Engineer: The target is phosphoglycolate phosphatase from Bacillales.

Target sequence: MGEKDLDIKLIALDMDGTLLNEKCEVPEENREAIKEAMEKGIHVVLSTGRSLLTCRDYAQSLELSSYLITVNGSEIWGPDGEIVERNLIDSELIKWLWDLSQTYKTYFWAVSTDKVYSRELSPEQIAASKWLKFGFDVEDDNVREIILNELKAMGKFEISNSSHTNIEVNPIGINKAKAIRKVCDFLGISMDHVMACGDSLNDIAMIKEAGLGIAMGNAQDIVKEAADYITETNEEAGVAKAIRKWALN

Starting binder: NIELEELKKELEEELESLKPGYSLESQIVRVYRRSKVFAEEFPGFSVDEIIDIFLELLFSQYESR

Predicted structure:
């Protein structure tokens, strides 16, 4: 597919495997392309599975001034750094997820608004907390498939991953695409003017729903199949190349 | 306990190698995977004991933030 005369007004970027190289650094080429996009009035929005704790410094170093989407869309942060929206998983569902992790002896992380739990999680803590995300790390392919089937059968979750061995669970209907739509509504921008870049299952929805969906060269095959175009890998500053080709042309 | 202090030092060095910006989930997975290796080096501790110490050190990095 050839070049398009697209009017890109917002660029949505996943972090791990996309914006960041394998050393978790922002390649200088990505920094330069992002700066140029912002100088043209384009909103640059991180859309990440990370919580604010591990993405804030990146956003500051890039001098980002728009909205920030964290925890796969369970949180949206405003330009002033204040929370705009939270979407929670019921404590009863967290208990069910925790029980599932214990049954199959998996590693887990349970993300509340205050902290992350990974080993000990008591009924009192579950009841007292507000929950954003639950994750499983499952090396065994057969066990991982069993868990996925149980999650699907329960029918109460948005299910994705950020790597082959993990399973991430957000509130049903909550994903990066829904969060980007909300940001676009706040800004008066149509999704048709969004370029979205990502590499994993938690990016598929935003890649499909954006006016221009870009898969990284290192993306999972299912993500590449969903995208309009494939850019170079995160090690090769594929984000910069996509921005220059489609937003800065 | 000298062995505990040596273990904590090694775990802290591992965490320092991650400080350049890994996600918390990636760091947790690293804790689980690397604790098996440390258990071989420190046979006086079980894998579970090492995981518990390692996670405590990891999460303490975020307490002052």
């Amino acid at each position: 597919m050839g070049e398009k005369d697209l009017d890109i007004k917002l660029i949505a970027l996943d972090m791990d495997g996309t914006l960041l190289n394998e050393k978790c650094e922002v390649p200088e080429e990505n920094r330069e392309a992002i700066k140029e996009a912002m100088e043209k009035g384009i909103h640059v929005v991180l859309s990440t599975g990370r919580s604010l704790l591990t993405c804030r410094d990146y956003a500051q170093s890039l001098e980002l001034s728009s909205y920030l989407i964290t925890v796969n869309g369970s949180e949206i942060w405003g330009p002033d750094g204040e929370i705009v929206e939270r979407n929670l998983i019921d404590s009863e569902l967290i208990k069910w997820l925790w029980d599932l992790s214990q049954t199959y002896k998996t590693y887990f992380w349970a993300v509340s608004t205050d902290k992350v739990y990974s080993r000990e999680l008591s009924p009192e803590q579950i009841a007292a907390s507000k929950w954003l995300k639950f994750g499983f790390d499952v090396e065994d392919d057969n066990v991982r498939e069993i868990i996925l089937n149980e999650l699907k059968a329960m029918g109460k979750f948005e299910i994705s991953n950020s790597s082959h061995t993990n399973i991430e669970v957000n509130p049903i209907g909550i994903n990066k695409a829904k969060a980007i739509r909300k940001v676009c509504d706040f800004l008066g921008i149509s999704m048709d003017h969004v370029m979205a870049c990502g590499d994993s299952l938690n990016d598929i929805a935003m890649i499909k729903e954006a006016g221009l969906g870009i898969a990284m060269g290192n993306a999972q095959d299912i993500v590449k199949e969903a995208a309009d175009y494939i850019t170079e890998t995160n090690e090769e500053a594929g984000v910069a190349k996509a921005i220059r080709k489609w937003a800065l042309n | 306990n000298i062995e505990l202090e040596e273990l904590k030092k090694e775990l802290e060095e591992e965490l320092e190698s991650l400080k350049p910006g890994y996600s918390l989930e990636s760091q947790i997975v690293r804790v689980y995977r690397r604790s098996k290796v440390f258990a071989e080096e420190f046979p006086g501790f079980s894998v579970d004991e090492i995981i518990d110490i390692f996670l405590e050190l990891l999460f303490s990095q975020y307490e002052s933030r």

All structures and binding outcomes here are computed predictions rather than measurements.

The first trial changes the binder's Y to W at position 22, L to A at 24, I to L at 28 and Y to F at 62. How does it fare?

Analyst: It ranks worse than the start. W22 and L28 keep their positions' contacts with target C24 and S118, but the small A24 hardly reaches target V116, and F62 loses the tyrosine's packing against target L53 and T54. Thinner packing plausibly explains the drop.

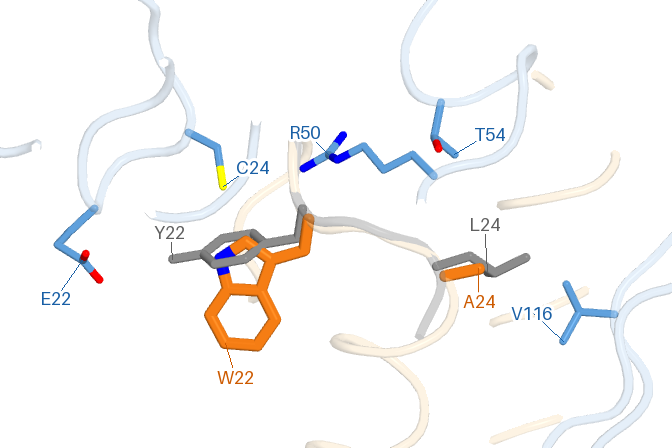
Y to W at 22 and L to A at 24 near target C24 and V116, with old side chains gray, new ones orange and target residues blue. Throughout, dashed lines are the polar contacts of just the one model drawn; the text goes by what most predictions agree on, which may be fewer bonds.

Engineer: What about G to V at position 21, Y to F at 32 and D to Q at 52?

Analyst: It scores far below the start, with no reliable placement on the target. The backbone of binder G21 hydrogen-bonds to target R50 and Y58, where a side chain may not fit. Neutral glutamine also cannot replace binder D52's salt bridge to target R119.

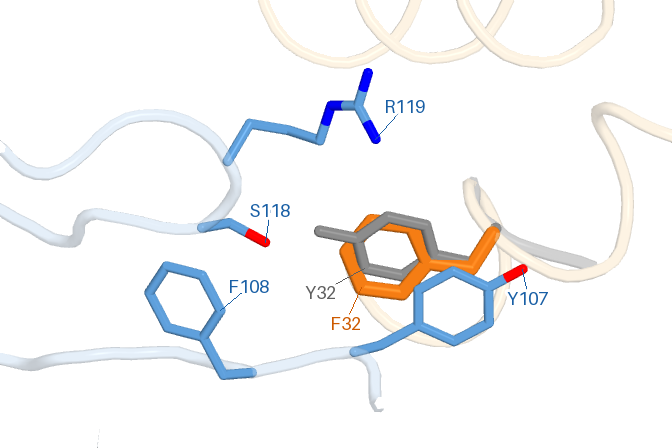
Y to F at 32, overlaid on the earlier pose, near target Y107, F108 and S118.

Engineer: And V to A at position 29, K to L at 36, D to N at 52 and R to E at 65?

Analyst: This underperforms badly in silico, and its pose is uncertain. It shrinks the side chain resting on target W109 and D137, and removes the charges that pair with target R119 and D57. Any of these could contribute.

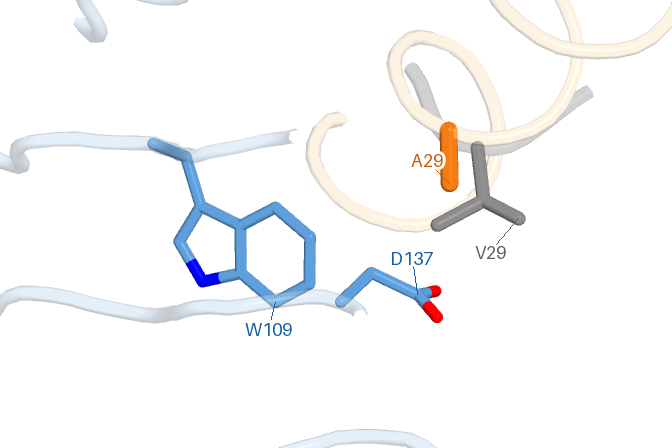
V to A at 29 beside target W109 and D137.

Engineer: Next come L to H at position 24, E to D at 25 and V to M at 47.

Analyst: The design ranks about level with the start. H24 adds target L53 and T54 to the leucine's contact with V116. D25 keeps the salt bridge to target K133 and gains a hydrogen bond to W109, while M47 only grazes target Y107. The added contacts bring no clear advantage, so the start stays.

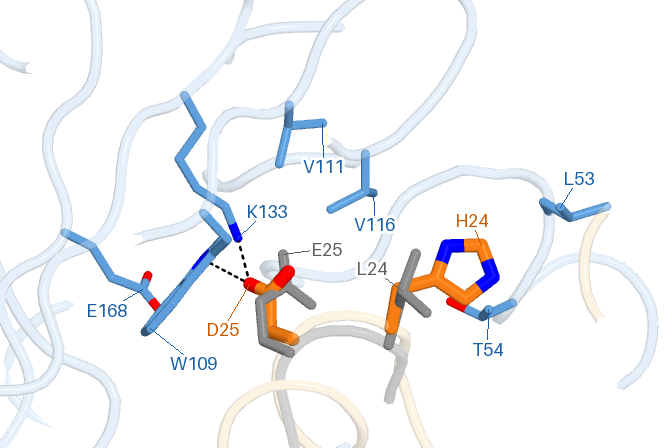
E to D at 25 and L to H at 24 among target L53, T54, W109 and K133.

Engineer: What happens with P to E at position 20, Y to H at 22 and Y to Q at 62?

Analyst: The ranking is essentially unchanged, and nothing is kept. Binder position 20 stays peripheral, and H22 still rests on target C24. Q62 loses contact with target L53 and T54, suggesting that this tyrosine's packing is dispensable here.

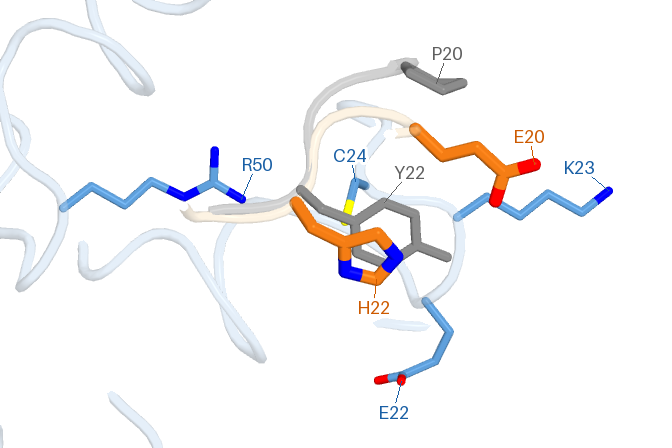
Y to H at 22 and P to E at 20 near target K23, C24 and R50.

Engineer: How about G to Y at position 21, L to Y at 24 and D to N at 48?

Analyst: That is predicted to destabilize the complex greatly, leaving no trustworthy pose. Two bulky rings may crowd the binder's loop and the start of its second helix, and N48 lacks the charge that pairs with target R119.

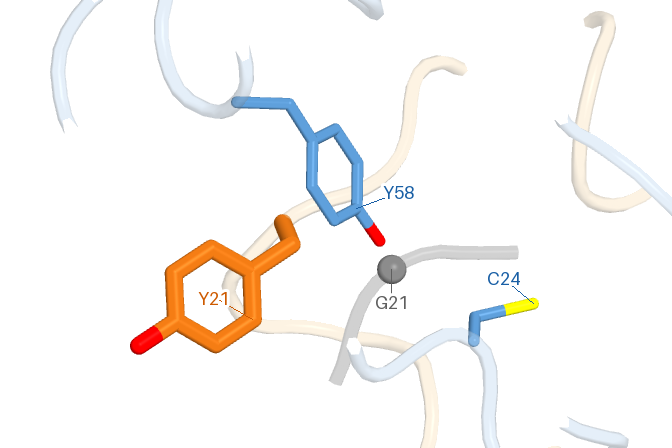
G to Y at 21 beside target C24 and Y58.

Engineer: Then P to F at position 20, K to N at 36 and D to E at 52?

Analyst: It scores below the start. Binder positions 20 and 36 lose only glancing contacts, but E52 loses the salt bridge to target R119, and binder Y32 drops a hydrogen bond to target S118. The acid's length may matter as well as its charge.

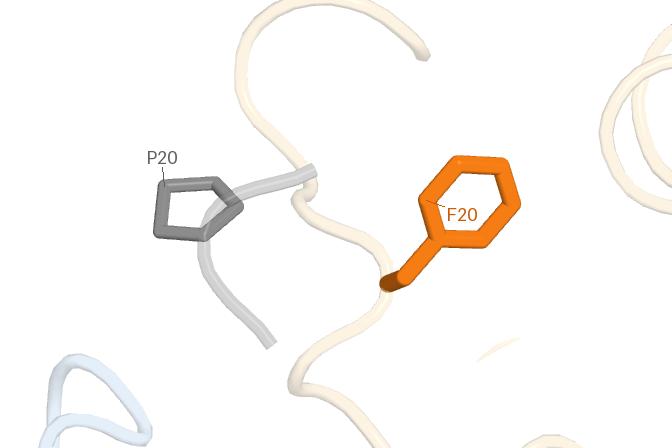
P to F at 20, with the old binder overlaid on the new pose and no target residue near enough to draw.

Engineer: What comes of Y to M at position 22, L to H at 24 and V to L at 29?

Analyst: This ranks better and becomes the best design so far, with all three carried forward. H24 spans target L53, T54 and V116, binder I28 also reaches V116, and binder E25 no longer sits close to the like-charged target E168. M22 makes only light contacts, and L29 keeps target D137 but not W109. Since H24 also appears in a level trial, it cannot take the credit alone.

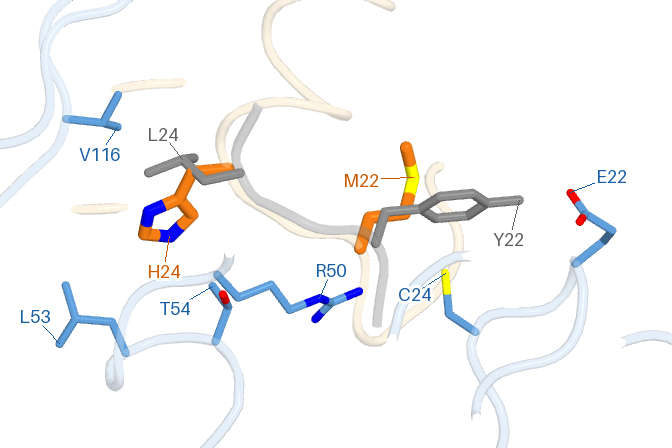
L to H at 24 and Y to M at 22 near target C24, L53, T54 and V116.

Engineer: On that design, what do E to D at position 25, I to T at 51 and D to E at 52 do?

Analyst: They are predicted to destabilize the complex. D25 gains a hydrogen bond to target W109 but lies near the negative E168. E52 keeps its salt bridge to target R119, yet binder T51 and D48 both lose contact with that arginine, which may loosen the third helix's hold.

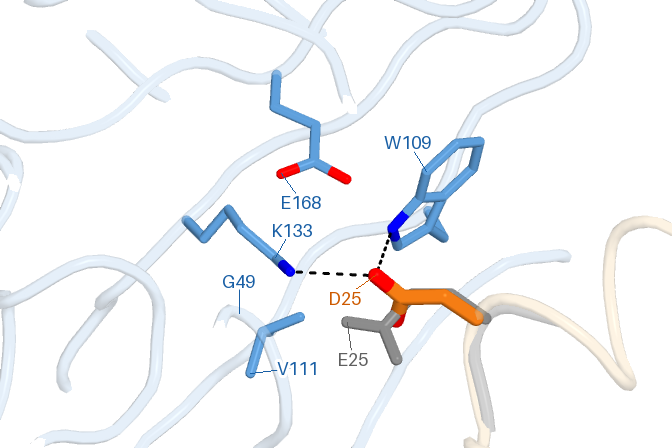
E to D at 25 among target W109, K133 and E168.

Engineer: And K to T at position 19, H to N at 24, I to H at 28 and R to S at 33?

Analyst: The variant ranks far worse and cannot be placed with confidence. Serine cannot reproduce binder R33's salt bridges to target D137 and E139, and the smaller N24 and more polar H28 probably cover the hydrophobic target V116 poorly.

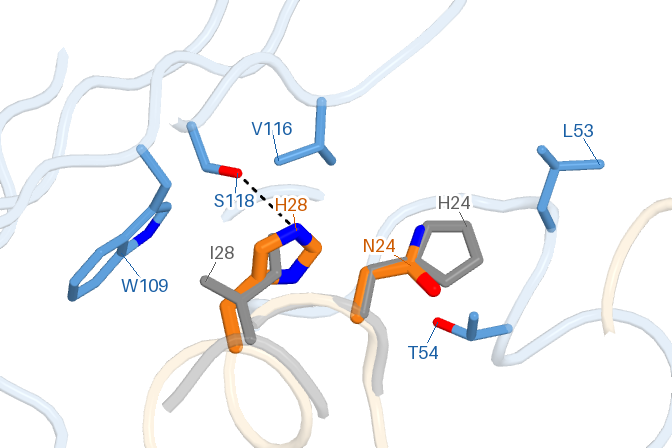
I to H at 28 and H to N at 24 near target L53, W109, V116 and S118.

Engineer: What about E to D at position 25, Y to F at 32, V to M at 47 and I to V at 51?

Analyst: It outperforms the best design so far in silico, and all four are kept. Lacking a hydroxyl, F32 gives up the hydrogen bond to target S118 but lies against Y107, F108 and D137. Binder M47 and V51 also settle on target Y107, and binder D48 hydrogen-bonds to it. D25 adds its hydrogen bond to target W109. Enclosing the Y107 ring in nonpolar side chains is a plausible gain, though no substitution is isolated.

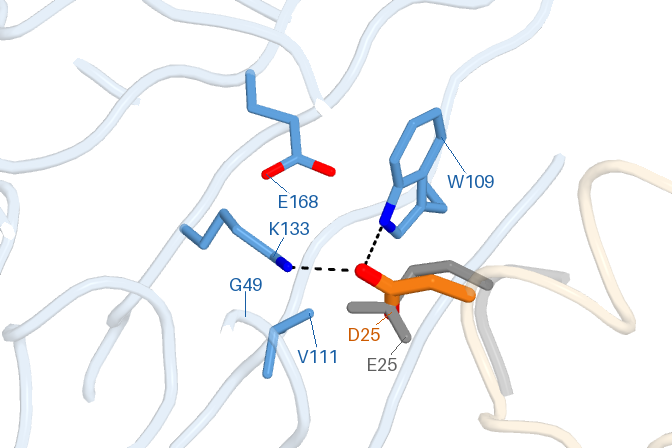
E to D at 25 beside target W109, V111 and K133.

Engineer: From there, I to E at position 2, S to E at 17 and S to I at 26?

Analyst: That scores below the best design so far. None of these positions has a steady target contact beforehand, and I26 merely brushes target D16. Binder K19 and Y62 lose packing against target K23 and V116, but the contacts do not show why.

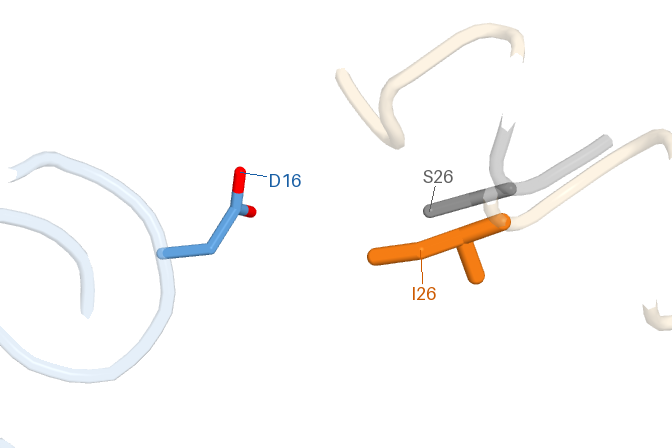
S to I at 26 near target D16.

Engineer: How do K to Q at position 19, G to W at 21, D to I at 25 and D to Y at 48 fare?

Analyst: They rank far worse, with no dependable pose. Isoleucine cannot form binder D25's bonds to target K133 and W109, and tryptophan may crowd the loop. Every replacement of G21 so far accompanies a large drop, though always alongside other substitutions.

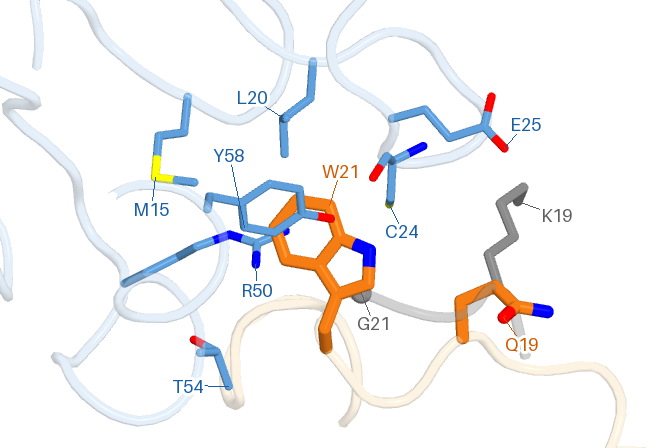
G to W at 21 and K to Q at 19, overlaid on the earlier pose, near target C24, R50 and Y58.

Engineer: Next are P to V at position 20, M to V at 22, D to N at 25 and D to V at 52.

Analyst: A large destabilization is predicted, and the binding geometry is unresolved. N25 keeps roughly the aspartate's shape without its charge, and V52 removes another acid. Losing the partners of both target K133 and R119 is a likely cause.

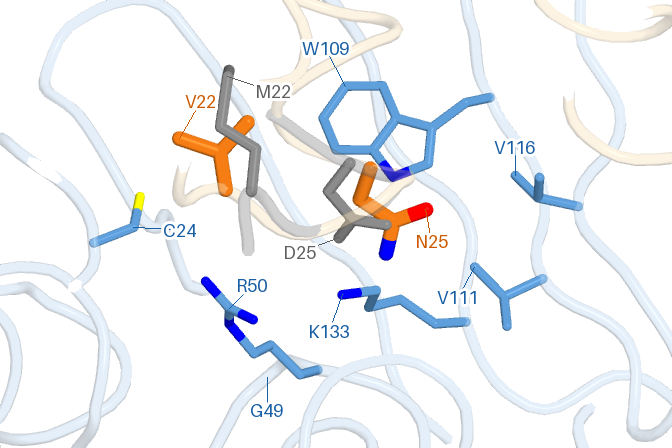
D to N at 25 and M to V at 22, overlaid on the earlier pose, near target C24, W109 and K133.

Engineer: What of M to Y at position 22, H to L at 24, D to E at 25 and L to I at 29?

Analyst: It scores far below the best design so far. Y22 and E25 preserve their positions' contacts, but L24 loses target L53 and T54, and I29 loses target D137. Binder R33's salt bridge to D137 also goes, as does binder G21's hydrogen bond to target Y58. These losses may add up.

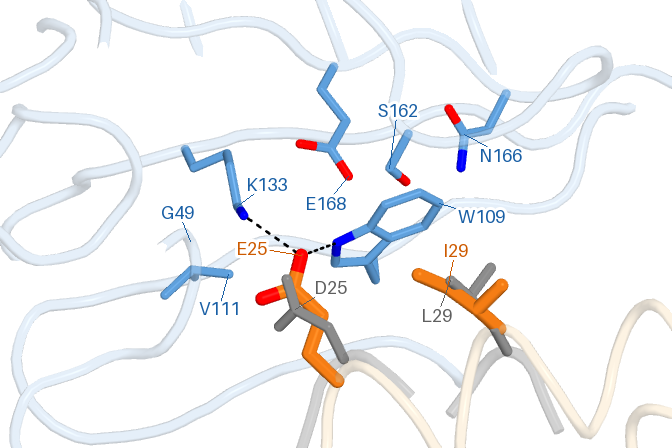
D to E at 25 and L to I at 29 near target W109, K133 and E168.

Engineer: And P to D at position 20, D to I at 25, K to N at 36 and F to W at 59?

Analyst: This underperforms severely in silico, without a credible pose. It removes the binder charges that pair with target K133 and E139, and enlarges the ring lying against target S118. Their separate effects cannot be told apart.

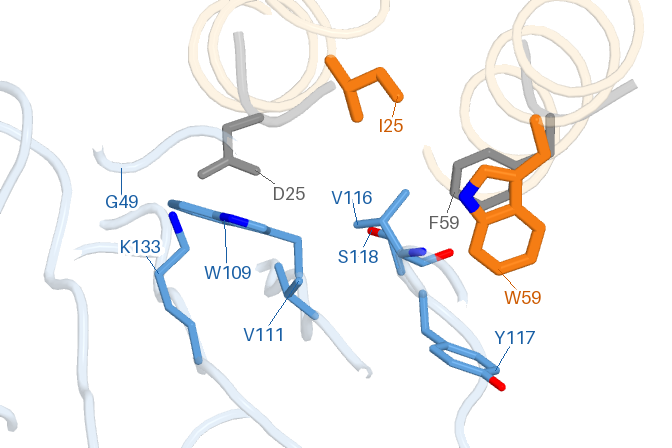
D to I at 25 and F to W at 59, overlaid on the earlier pose, near target W109, S118 and K133.

Engineer: How about H to Y at position 24, F to I at 32, V to F at 51 and L to T at 55?

Analyst: It ranks far worse. Y24 keeps the histidine's partners and F51 adds target S118, but I32 loses target F108, and T55 only skims target S118 and R119. Binder F59 and Y62 also lose their packing, suggesting that the third helix sits less snugly.

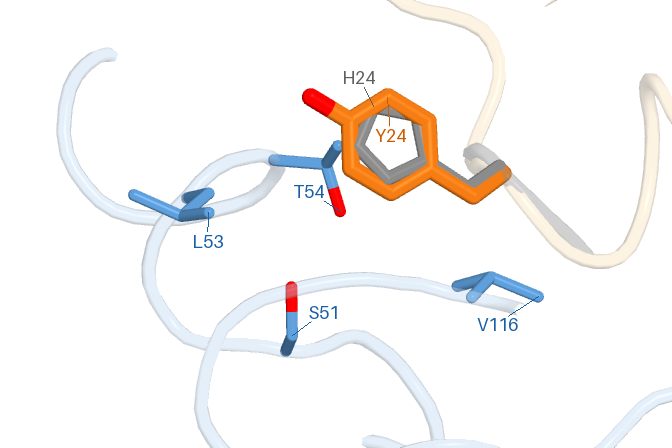
H to Y at 24 among target L53, T54 and V116.

Engineer: What happens with M to Y at position 22, L to I at 29, R to H at 33 and D to N at 48?

Analyst: The result scores below the best design so far. Y22 and N48 retain the contacts with target C24 and Y107, but I29 again loses target D137. H33 offers hydrogen bonds to target D137 and E139 in place of salt bridges, and a mostly neutral histidine probably suits that acidic pair less well.

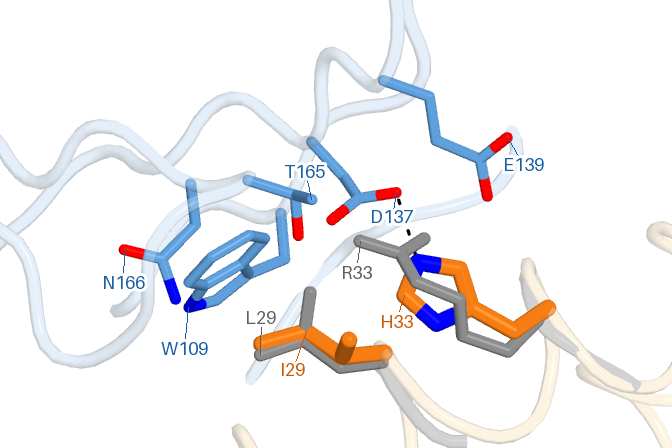
R to H at 33 and L to I at 29 near target W109, D137 and E139.

Engineer: Which design is best overall?

Analyst: The one from the eleventh trial, which ranks far better than the start and has a confidently predicted interface. It carries M22, H24, D25, L29, F32, M47 and V51.

Final binder: NIELEELKKELEEELESLKPGMSHDSQILRVFRRSKVFAEEFPGFSMDEIVDIFLELLFSQYESR

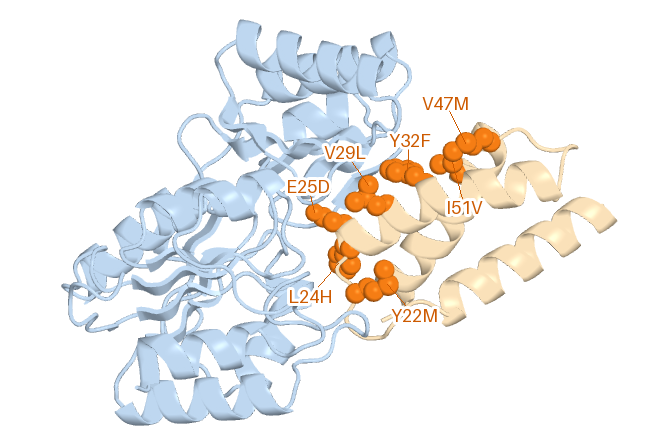
The whole final complex, with the target pale blue, the binder pale orange and side chains that differ from the start as orange spheres.

Engineer: What does this target want from a binder?

Analyst: The substitutions come in groups, so each preference is an inference. In the binder's loop, the predictions favor glycine at 21, with its backbone against target R50 and Y58. In the second helix, they favor histidine at 24 across target L53, T54 and V116, an acid at 25 for target K133, and arginine at 33 for target D137 and E139. Nonpolar I28, L29 and F32 cover the target surface around W109 and Y107. In the third helix, they favor M47 and V51 against target Y107, with aspartate at 52 and leucine at 55 for target R119.

They disfavor adding a side chain at binder position 21, removing the charge at 25, 33 or 52, lengthening the acid at 52, and putting polar residues at 28, 51 or 55.